# Substitutions in a nanobody designed against an AbrB/MazE/SpoVT family protein

The surface covered by the binder lies on the strands and adjoining loops of an AbrB/MazE/SpoVT family DNA-binding domain-containing protein from Metabacillus idriensis. It combines nonpolar side chains, some at the N-terminus, with acidic residues and arginines. The binder is a 118-residue nanobody (VHH), numbered sequentially rather than by an antibody scheme.

Target sequence: MLRFIKEVKLRKNGQILIPSEVRNEFNLKIGNIVKILSEDNSIILTKDKDLKLENESVISQRGSVSIPIEIRKIKKLSENMIFQMGVDKDRKRIYLVPKL

Starting binder: QVQLVETGGGLVQAGGSLRLSCATSGFISNVLSTGWYRQAPGKERELVASIFSRDYKSYADSVKGRFTISRDNAKNTISLEMNSLKPDDTAVYYCNIATITRGFSNNWGQGTQVTVSS

A model of the two together, with the target as the first chain:
């Protein structure tokens, strides 16, 4: 079931911190690869095997992922934009929804 | 705000088929995902099938190959086609729409009973 976590900021170089609580819940470790999708109303982070040709990012030492530049262009994202972060364990997805 | 009404439940013999429908009313914006959950007596509610964008669908392992979720945006309906039904599919089935406006919202219908007899 979908649940709000917190607001997160788009940092320079397109990075978003995944809070340690979220990383623990989804068993996401530093150095793991996550898939990143652009959807109509959100950006989705997941390790879901059913997703095919999707952009990937590596979880950094600080627990951050980079949003691919193509997604940032399509969504018109800029540094310091705020996302509402939600999680859905049933669907194994992390949602980023631009607040603005 | 959003109202969801499920229809199509009932009693069916094992091996049979049912088609559930969820009519949506009111204004729906910023949809993140749609889906069907079910809850059997004494069990937790579980996700059965979901659509989280125009084209991506997912299913619980227990229903893959038997159930098909679809959405008709023109009619504002979400459907679940259930084939090869088993007694273990007996549950109340709920339509769900996850949205975001000023926060994350889960919108539920009242549910429709599905009973599969052996």
């Amino acid at each position: 079931m979908l649940r709000f976590i917190k607001e997160v900021k788009l940092r320079k170089n397109g990075q978003i911190l995944i809070p340690s609580e979220v990383r623990n819940e989804f068993n996401l470790k530093i150095g793991n690869i996550v898939k990143i999708l652009s959807e109509d109303n959100s950006i989705i982070l997941t390790k879901d095997k059913d997703l095919k040709l999707e952009n990937e990012s590596v979880i950094s030492q600080r627990g951050s992922v980079s949003i691919p530049i193509e997604i940032r262009k399509i969504k018109k994202l800029s540094e310091n934009m705020i996302f509402q972060m939600g999680v859905d364990k049933d669907r194994k997805r992390i949602y980023l929804v631009p607040k603005l | 705000q959003v109202q969801l009404v499920e229809t199509g439940g009932g009693l069916v013999q094992a091996g049979g088929s049912l088609r559930l429908s969820c009519a949506t009313s009111g204004f729906i914006s910023n949809v993140l995902s749609t889906g069907w959950y079910r809850q059997a007596p004494g069990k937790e509610r579980e996700l059965v099938a979901s659509i989280f964008s125009r084209d991506y669908k997912s299913y619980a392992d227990s229903v893959k190959g038997r159930f098909t979720i679809s959405r008709d945006n023109a009619k504002n309906t979400i459907s679940l086609e259930m084939n090869s039904l088993k007694p273990d599919d007996t549950a109340v089935y709920y339509c769900n729409i996850a949205t975001i406006t000023r926060g994350f919202s889960n919108n539920w219908g009242q549910g429709t009973q599905v009973t599969v007899s052996s």

All structures and effects come from computed models of the interface, not from measurement. Each trial alters the best design so far, called the parent, and is compared with it.

Trial 1. N30Y+S50R changes binder N30 in CDR1, which grazes target N41, and S50 in CDR2, which rests against target R91. With this pair, predicted binding is greatly impaired. No reliable pose emerges. R50 might repel target R91, but its effect cannot be separated from that of Y30.

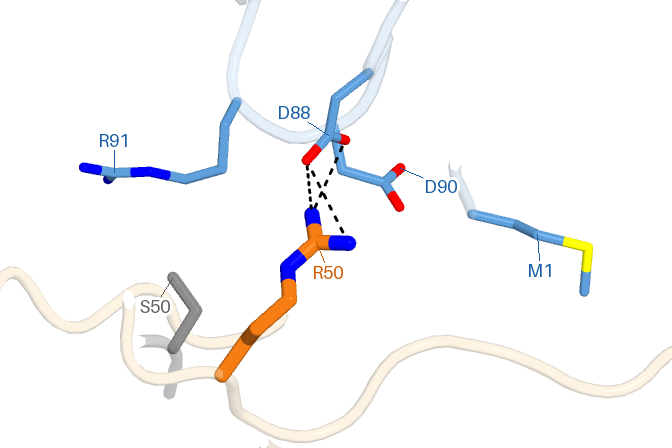
S50R (old side chain gray, new orange) with target M1, D88, D90 and R91 in blue. Each close-up shows one of several predicted models, with close polar atoms joined by dashes; only those that persist from model to model count as bonds in the text.

Trial 2. V31T+L32P alters CDR1, where V31 makes a backbone hydrogen bond to target N41 and L32 lies against target Y95 and V97. Adding the pair should leave binding about the same. Neither new residue holds a steady contact, and binder I100 leaves target Q84, suggesting that these contacts are dispensable here. The parent is retained.

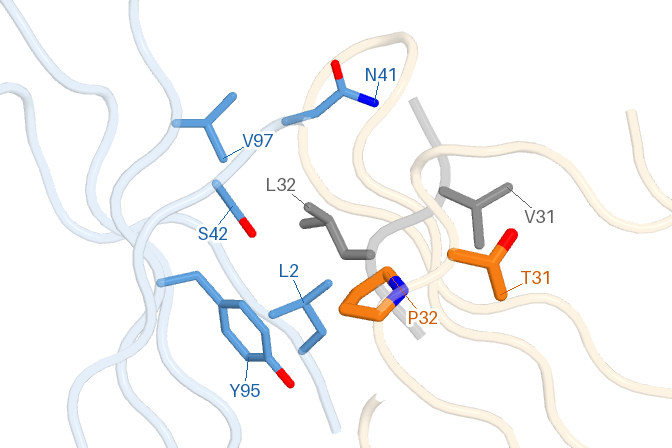
V31T+L32P with target N41, Y95 and V97.

Trial 3. S33E replaces a CDR1 serine that touches target R91. The variant roughly ties with the parent on predicted affinity. E33 forms salt bridges with target R91 and R93 and a hydrogen bond to Y95, while binder F52 gains target L37 and L51. Contacts lost at target N41, Q84 and V97 may offset these gains. S33E is not kept.

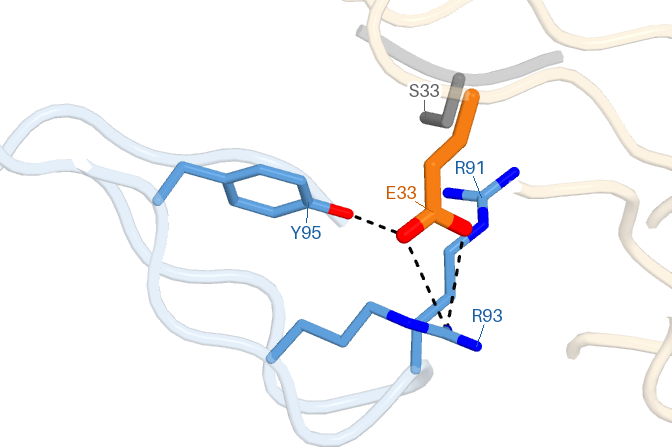
S33E with target R91, R93 and Y95.

Trial 4. S33G+S50W replaces two binder serines that both contact target R91. The computed verdict is a loss. W50 still meets that arginine, but G33 has no stable contact. Either the missing serine side chain at 33 or the bulk at 50 could be responsible.

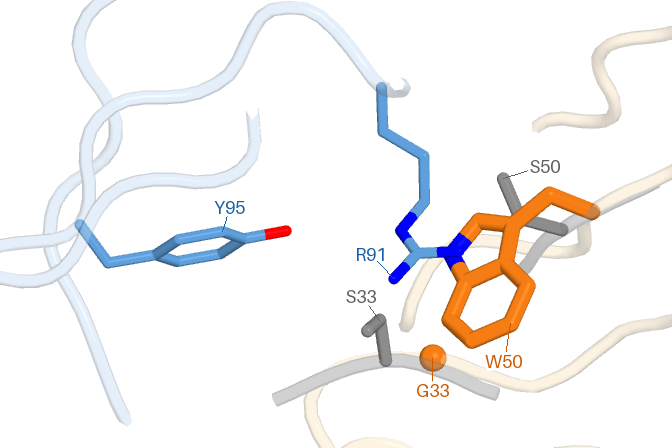
S33G+S50W with target R91 and Y95.

Trial 5. F52R+N106D changes F52 in CDR2, which lies against target R93, and N106 in CDR3, which contacts target M1 and L2 and hydrogen-bonds to the L2 backbone. Carrying both, the binder improves in predicted binding. D106 preserves those contacts, and R52 forms a salt bridge with target E39 despite lying near the like charge of R93. Binder S33 and S50 gain hydrogen bonds to target R93 and R91, respectively, though binder Y37 loses its bond to R91. The new polar contacts may explain the gain, but neither substitution is tested alone. Both are carried forward.

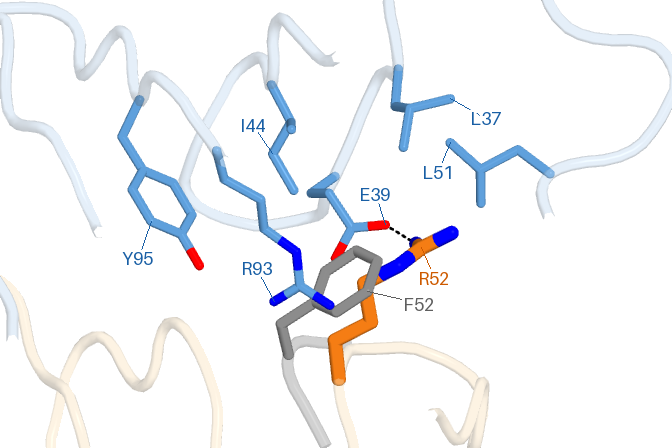
F52R with target L37, E39 and R93.

Trial 6. S50L+G103A replaces binder S50, now hydrogen-bonded to target R91, and G103 in CDR3, which has no steady partner. These substitutions should make binding much weaker. The complex cannot be modelled with confidence. Leucine cannot supply the hydrogen bond, and alanine may restrict the loop's backbone.

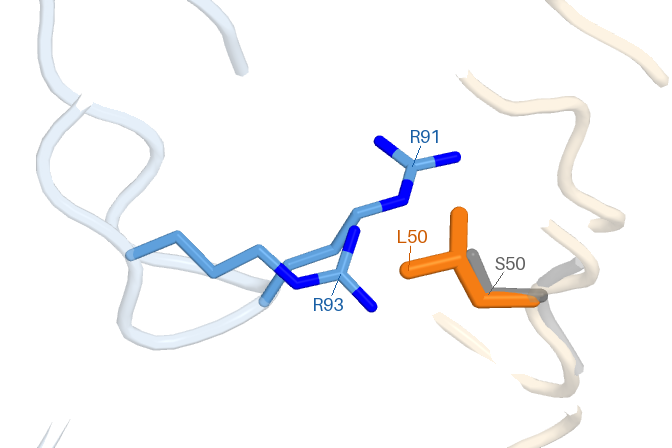
S50L, overlaid on the parent's pose, with target R91 and R93.

Trial 7. G103A+F104I changes the same glycine and its neighbour F104, which nestles among target L2, F4, Q84, M85, G86, Y95 and V97. Against the parent, the variant loses heavily on predicted affinity. Its placement is uncertain. Branched isoleucine probably fits this patch less well than a flat ring, although G103A may contribute.

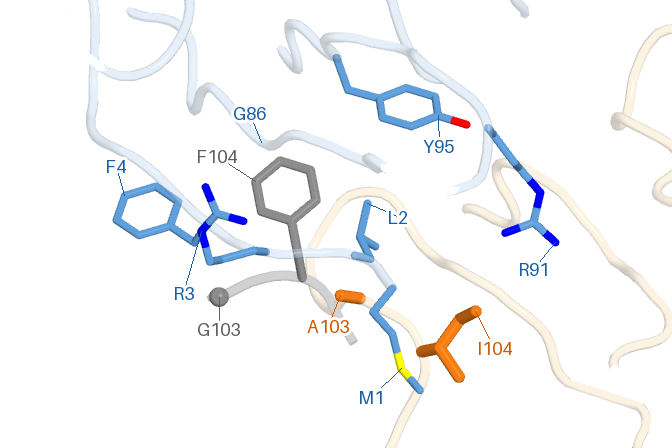
G103A+F104I, overlaid on the parent's pose, with target L2, F4, G86 and Y95.

Trial 8. S58N+A98T alters S58 in CDR2, which lacks a stable target contact, and A98 in CDR3, which brushes target L2 and R91. The modelled result is a large loss. No dependable pose is found, and the parent's sparse contacts here do not explain the drop.

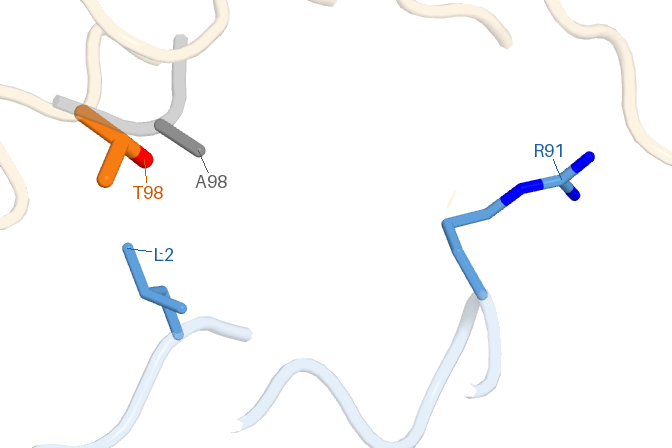
A98T with target L2 and R91.

Trial 9. F104A removes the binder's ring from the patch around target L2, F4 and Y95. With alanine there, predicted binding is severely impaired. The binder has no well-defined placement. This single substitution isolates the ring, whose burial against nonpolar groups likely anchors CDR3.

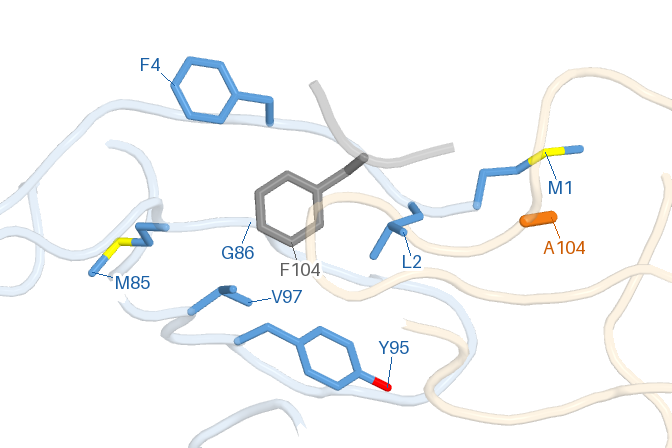
F104A, overlaid on the parent's pose, with target L2, F4, Y95 and V97.

Trial 10. S33L+S105D replaces binder S33, which hydrogen-bonds to target R91 and R93, and S105 in CDR3, which grazes target L2. The pair is expected to weaken binding greatly. No trustworthy structure results. Leucine would deprive the arginines of a polar partner, but D105 could also be costly.

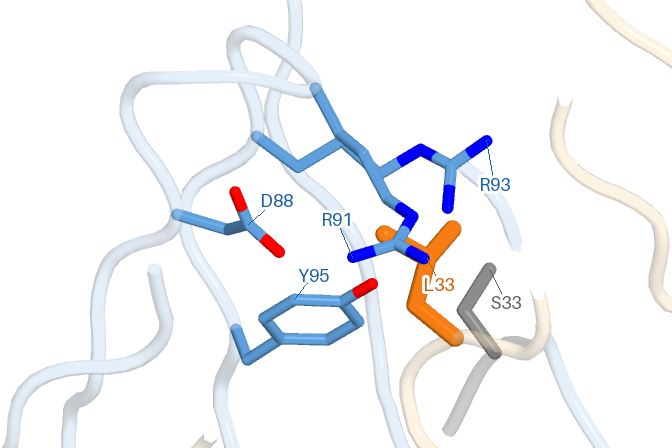
S33L, overlaid on the parent's pose, with target D88, R91 and R93.

Trial 11. S105L enlarges the binder serine that lightly touches target L2. The variant falls far behind the parent on computed affinity. Its contacts cannot be assigned, so the cause is unclear, but a nearby target leucine evidently does not guarantee a useful hydrophobic pairing.

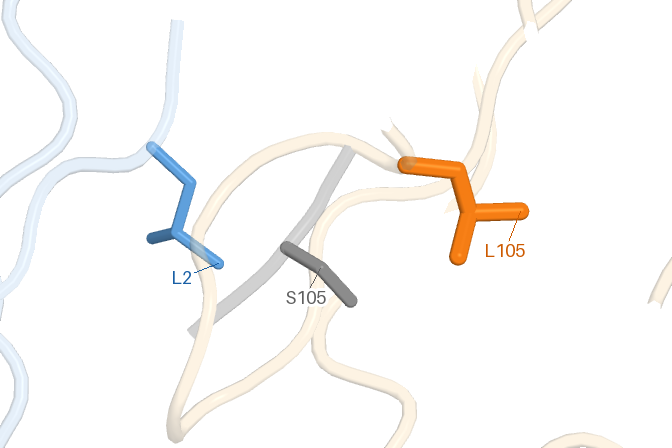
S105L, overlaid on the parent's pose, with target L2.

Trial 12. N30G removes the CDR1 side chain at a position that skims target N41. The predicted verdict is a gain. G30 remains at the margin, but binder L32 now rests against target N41. Glycine's backbone freedom may let the loop settle closer. N30G joins the parent.

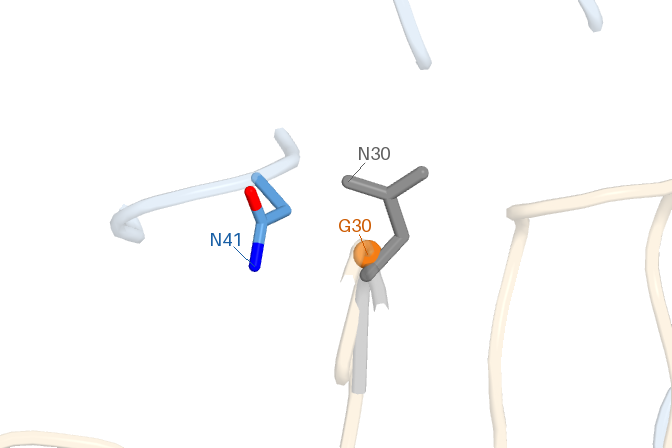
N30G with target N41.

Trial 13. D106I replaces the binder aspartate that contacts target M1 and L2 and hydrogen-bonds to the L2 backbone. Carrying it, the binder is strongly impaired in modelled binding. No convincing pose remains. Asparagine and aspartate both make this bond, so the loss may reflect isoleucine's lack of a polar side-chain group.

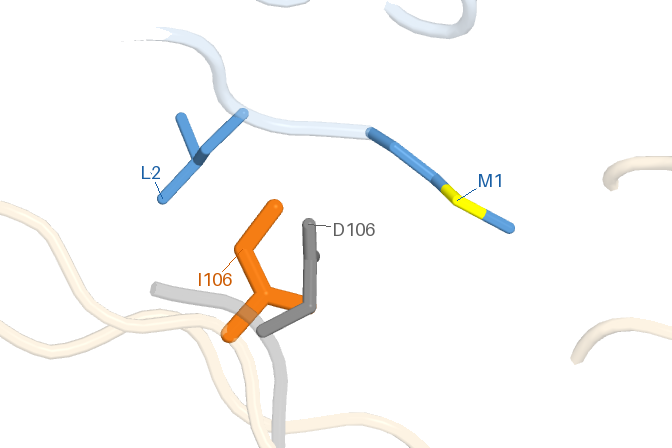
D106I, overlaid on the parent's pose, with target M1 and L2.

Trial 14. Y56A+S105D changes Y56 in CDR2, which leans on target L51, and binder S105, at the edge of target L2. Adding both should make binding far weaker. The arrangement of the complex is unresolved. Lost aromatic packing is a plausible cause, but S105D also appears in trial 10 and could contribute to both losses.

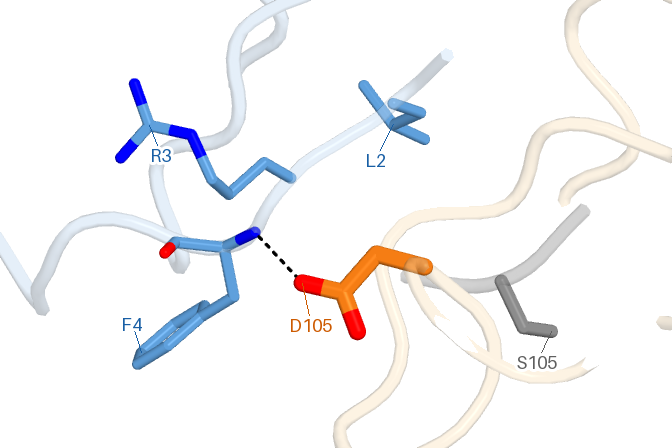
S105D with target L2, R3 and F4.

Trial 15. S105L is repeated on the parent that now carries G30, with S105 still just reaching target L2. It loses by a wide margin on predicted affinity. Again there is no reliable pose, suggesting that the penalty is independent of the change in CDR1.

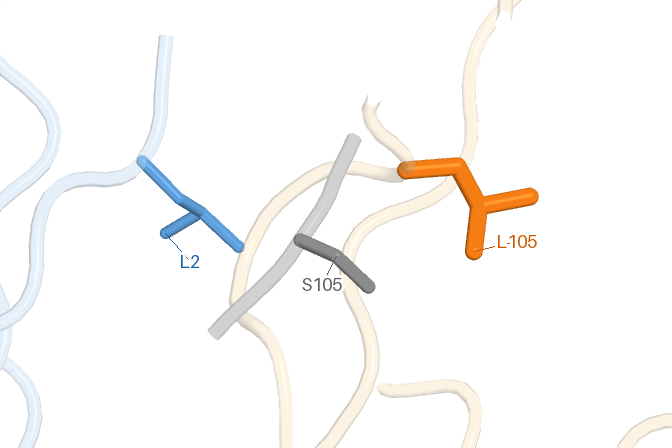
S105L, overlaid on the parent's pose, beside target L2.

Trial 16. S33R replaces the binder serine hydrogen-bonded to target R91 and R93. The computed outcome is a large loss. New contacts cannot be established. Repulsion among the arginines is a likely cause, since glutamate, also larger than serine but negative, is tolerated in trial 3.

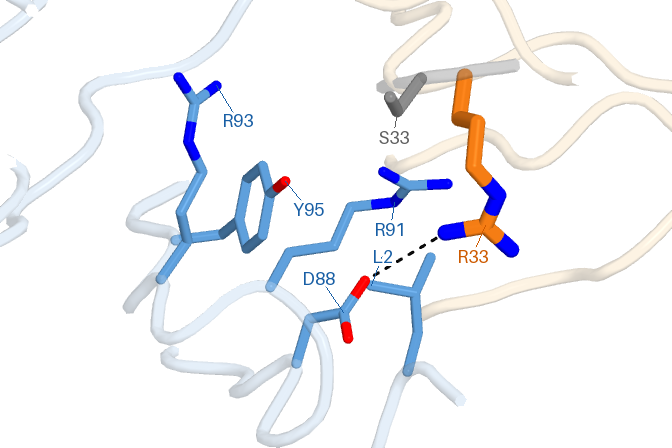
S33R with target D88, R91, R93 and Y95.

Trial 17. R52T+F104K replaces the binder's salt-bridge partner for target E39 and its ring against target L2, F4 and Y95. With both changes, predicted binding deteriorates sharply. The binder cannot be placed reliably. Threonine cannot form the salt bridge and lysine brings charge to a largely nonpolar patch, though trial 9 suggests that losing the ring would suffice.

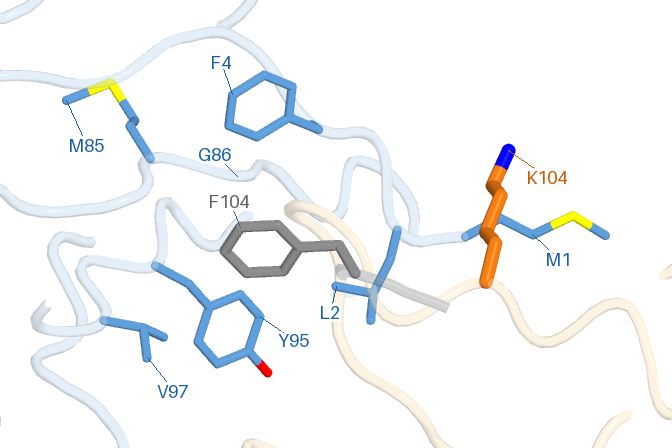
F104K, overlaid on the parent's pose, with target L2, F4, Y95 and V97.

Trial 18. F104S puts a small polar residue in place of the same binder ring, which spans target L2, F4, Y95 and V97. This should weaken binding greatly. No secure pose is obtained. Like alanine, serine probably leaves the patch uncovered.

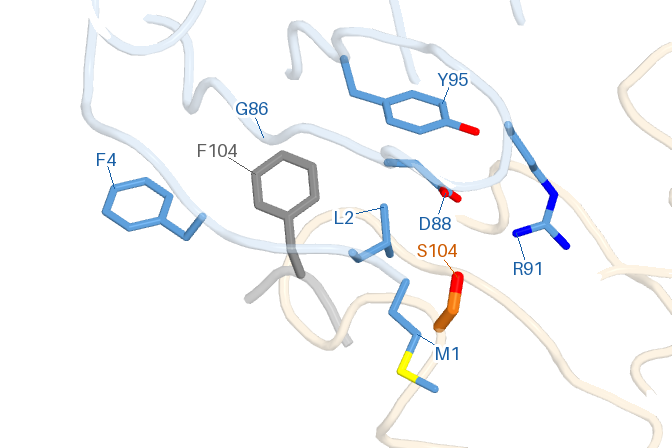
F104S, overlaid on the parent's pose, with target L2, F4, G86 and Y95.

Trial 19. T34Y+S105K changes T34 in CDR1, which brushes target R91, and binder S105, which brushes target L2. Against the parent, the variant wins on predicted affinity. Y34 makes a backbone hydrogen bond to target R91, while K105 still only grazes L2. The bond may reflect a small shift in CDR1, but neither substitution can be credited alone, and the contacts do not explain why lysine is accepted at 105 when leucine is not. Both are kept.

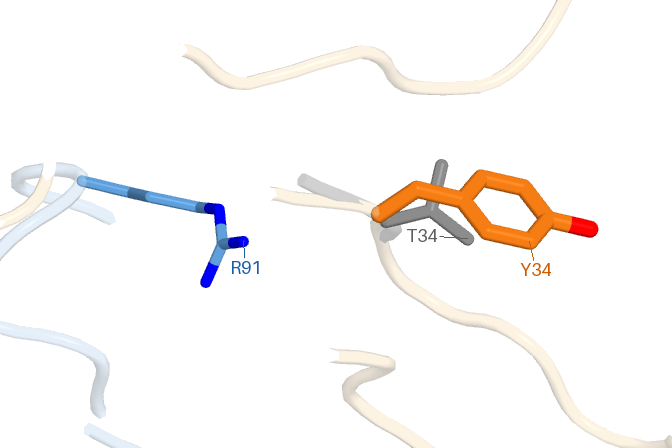
T34Y with target R91.

The best design overall is N30G+T34Y+F52R+S105K+N106D. It has a confidently modelled interface and is predicted to bind far better than the starting binder.

Final binder: QVQLVETGGGLVQAGGSLRLSCATSGFISGVLSYGWYRQAPGKERELVASIRSRDYKSYADSVKGRFTISRDNAKNTISLEMNSLKPDDTAVYYCNIATITRGFKDNWGQGTQVTVSS

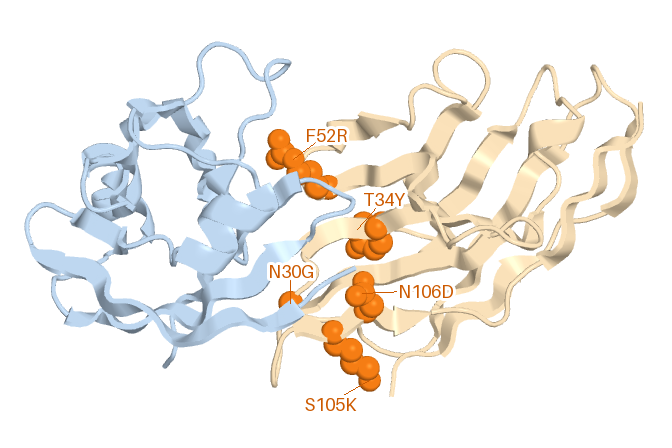
The final complex, with the target pale blue, the binder pale orange and side chains that differ from the start as orange spheres.

On the nonpolar side of the site, the predictions favor phenylalanine at binder position 104, covering target L2, F4, Q84 to G86, Y95 and V97. Every variant lacking it fares far worse. Nearby, position 106 suits aspartate or asparagine, which can hydrogen-bond to the target L2 backbone.

Around target R91 and R93, they favor small hydrogen-bonding residues, namely serines at binder positions 33 and 50, although glutamate is tolerated at 33. The best model also sets binder R52 and S53 against target E39, framework Y37 and L47 against target D90, and binder Y56 against target L51. Glycine is favored at binder position 30, whereas F52R+N106D and T34Y+S105K are supported only as pairs.

The predictions argue directly against shrinking binder F104 and against arginine at 33, leucine at 105 and isoleucine at 106. Larger residues at 50, alanine at 56 or 103 and aspartate at 105 also look unfavorable, but that evidence comes only from paired substitutions.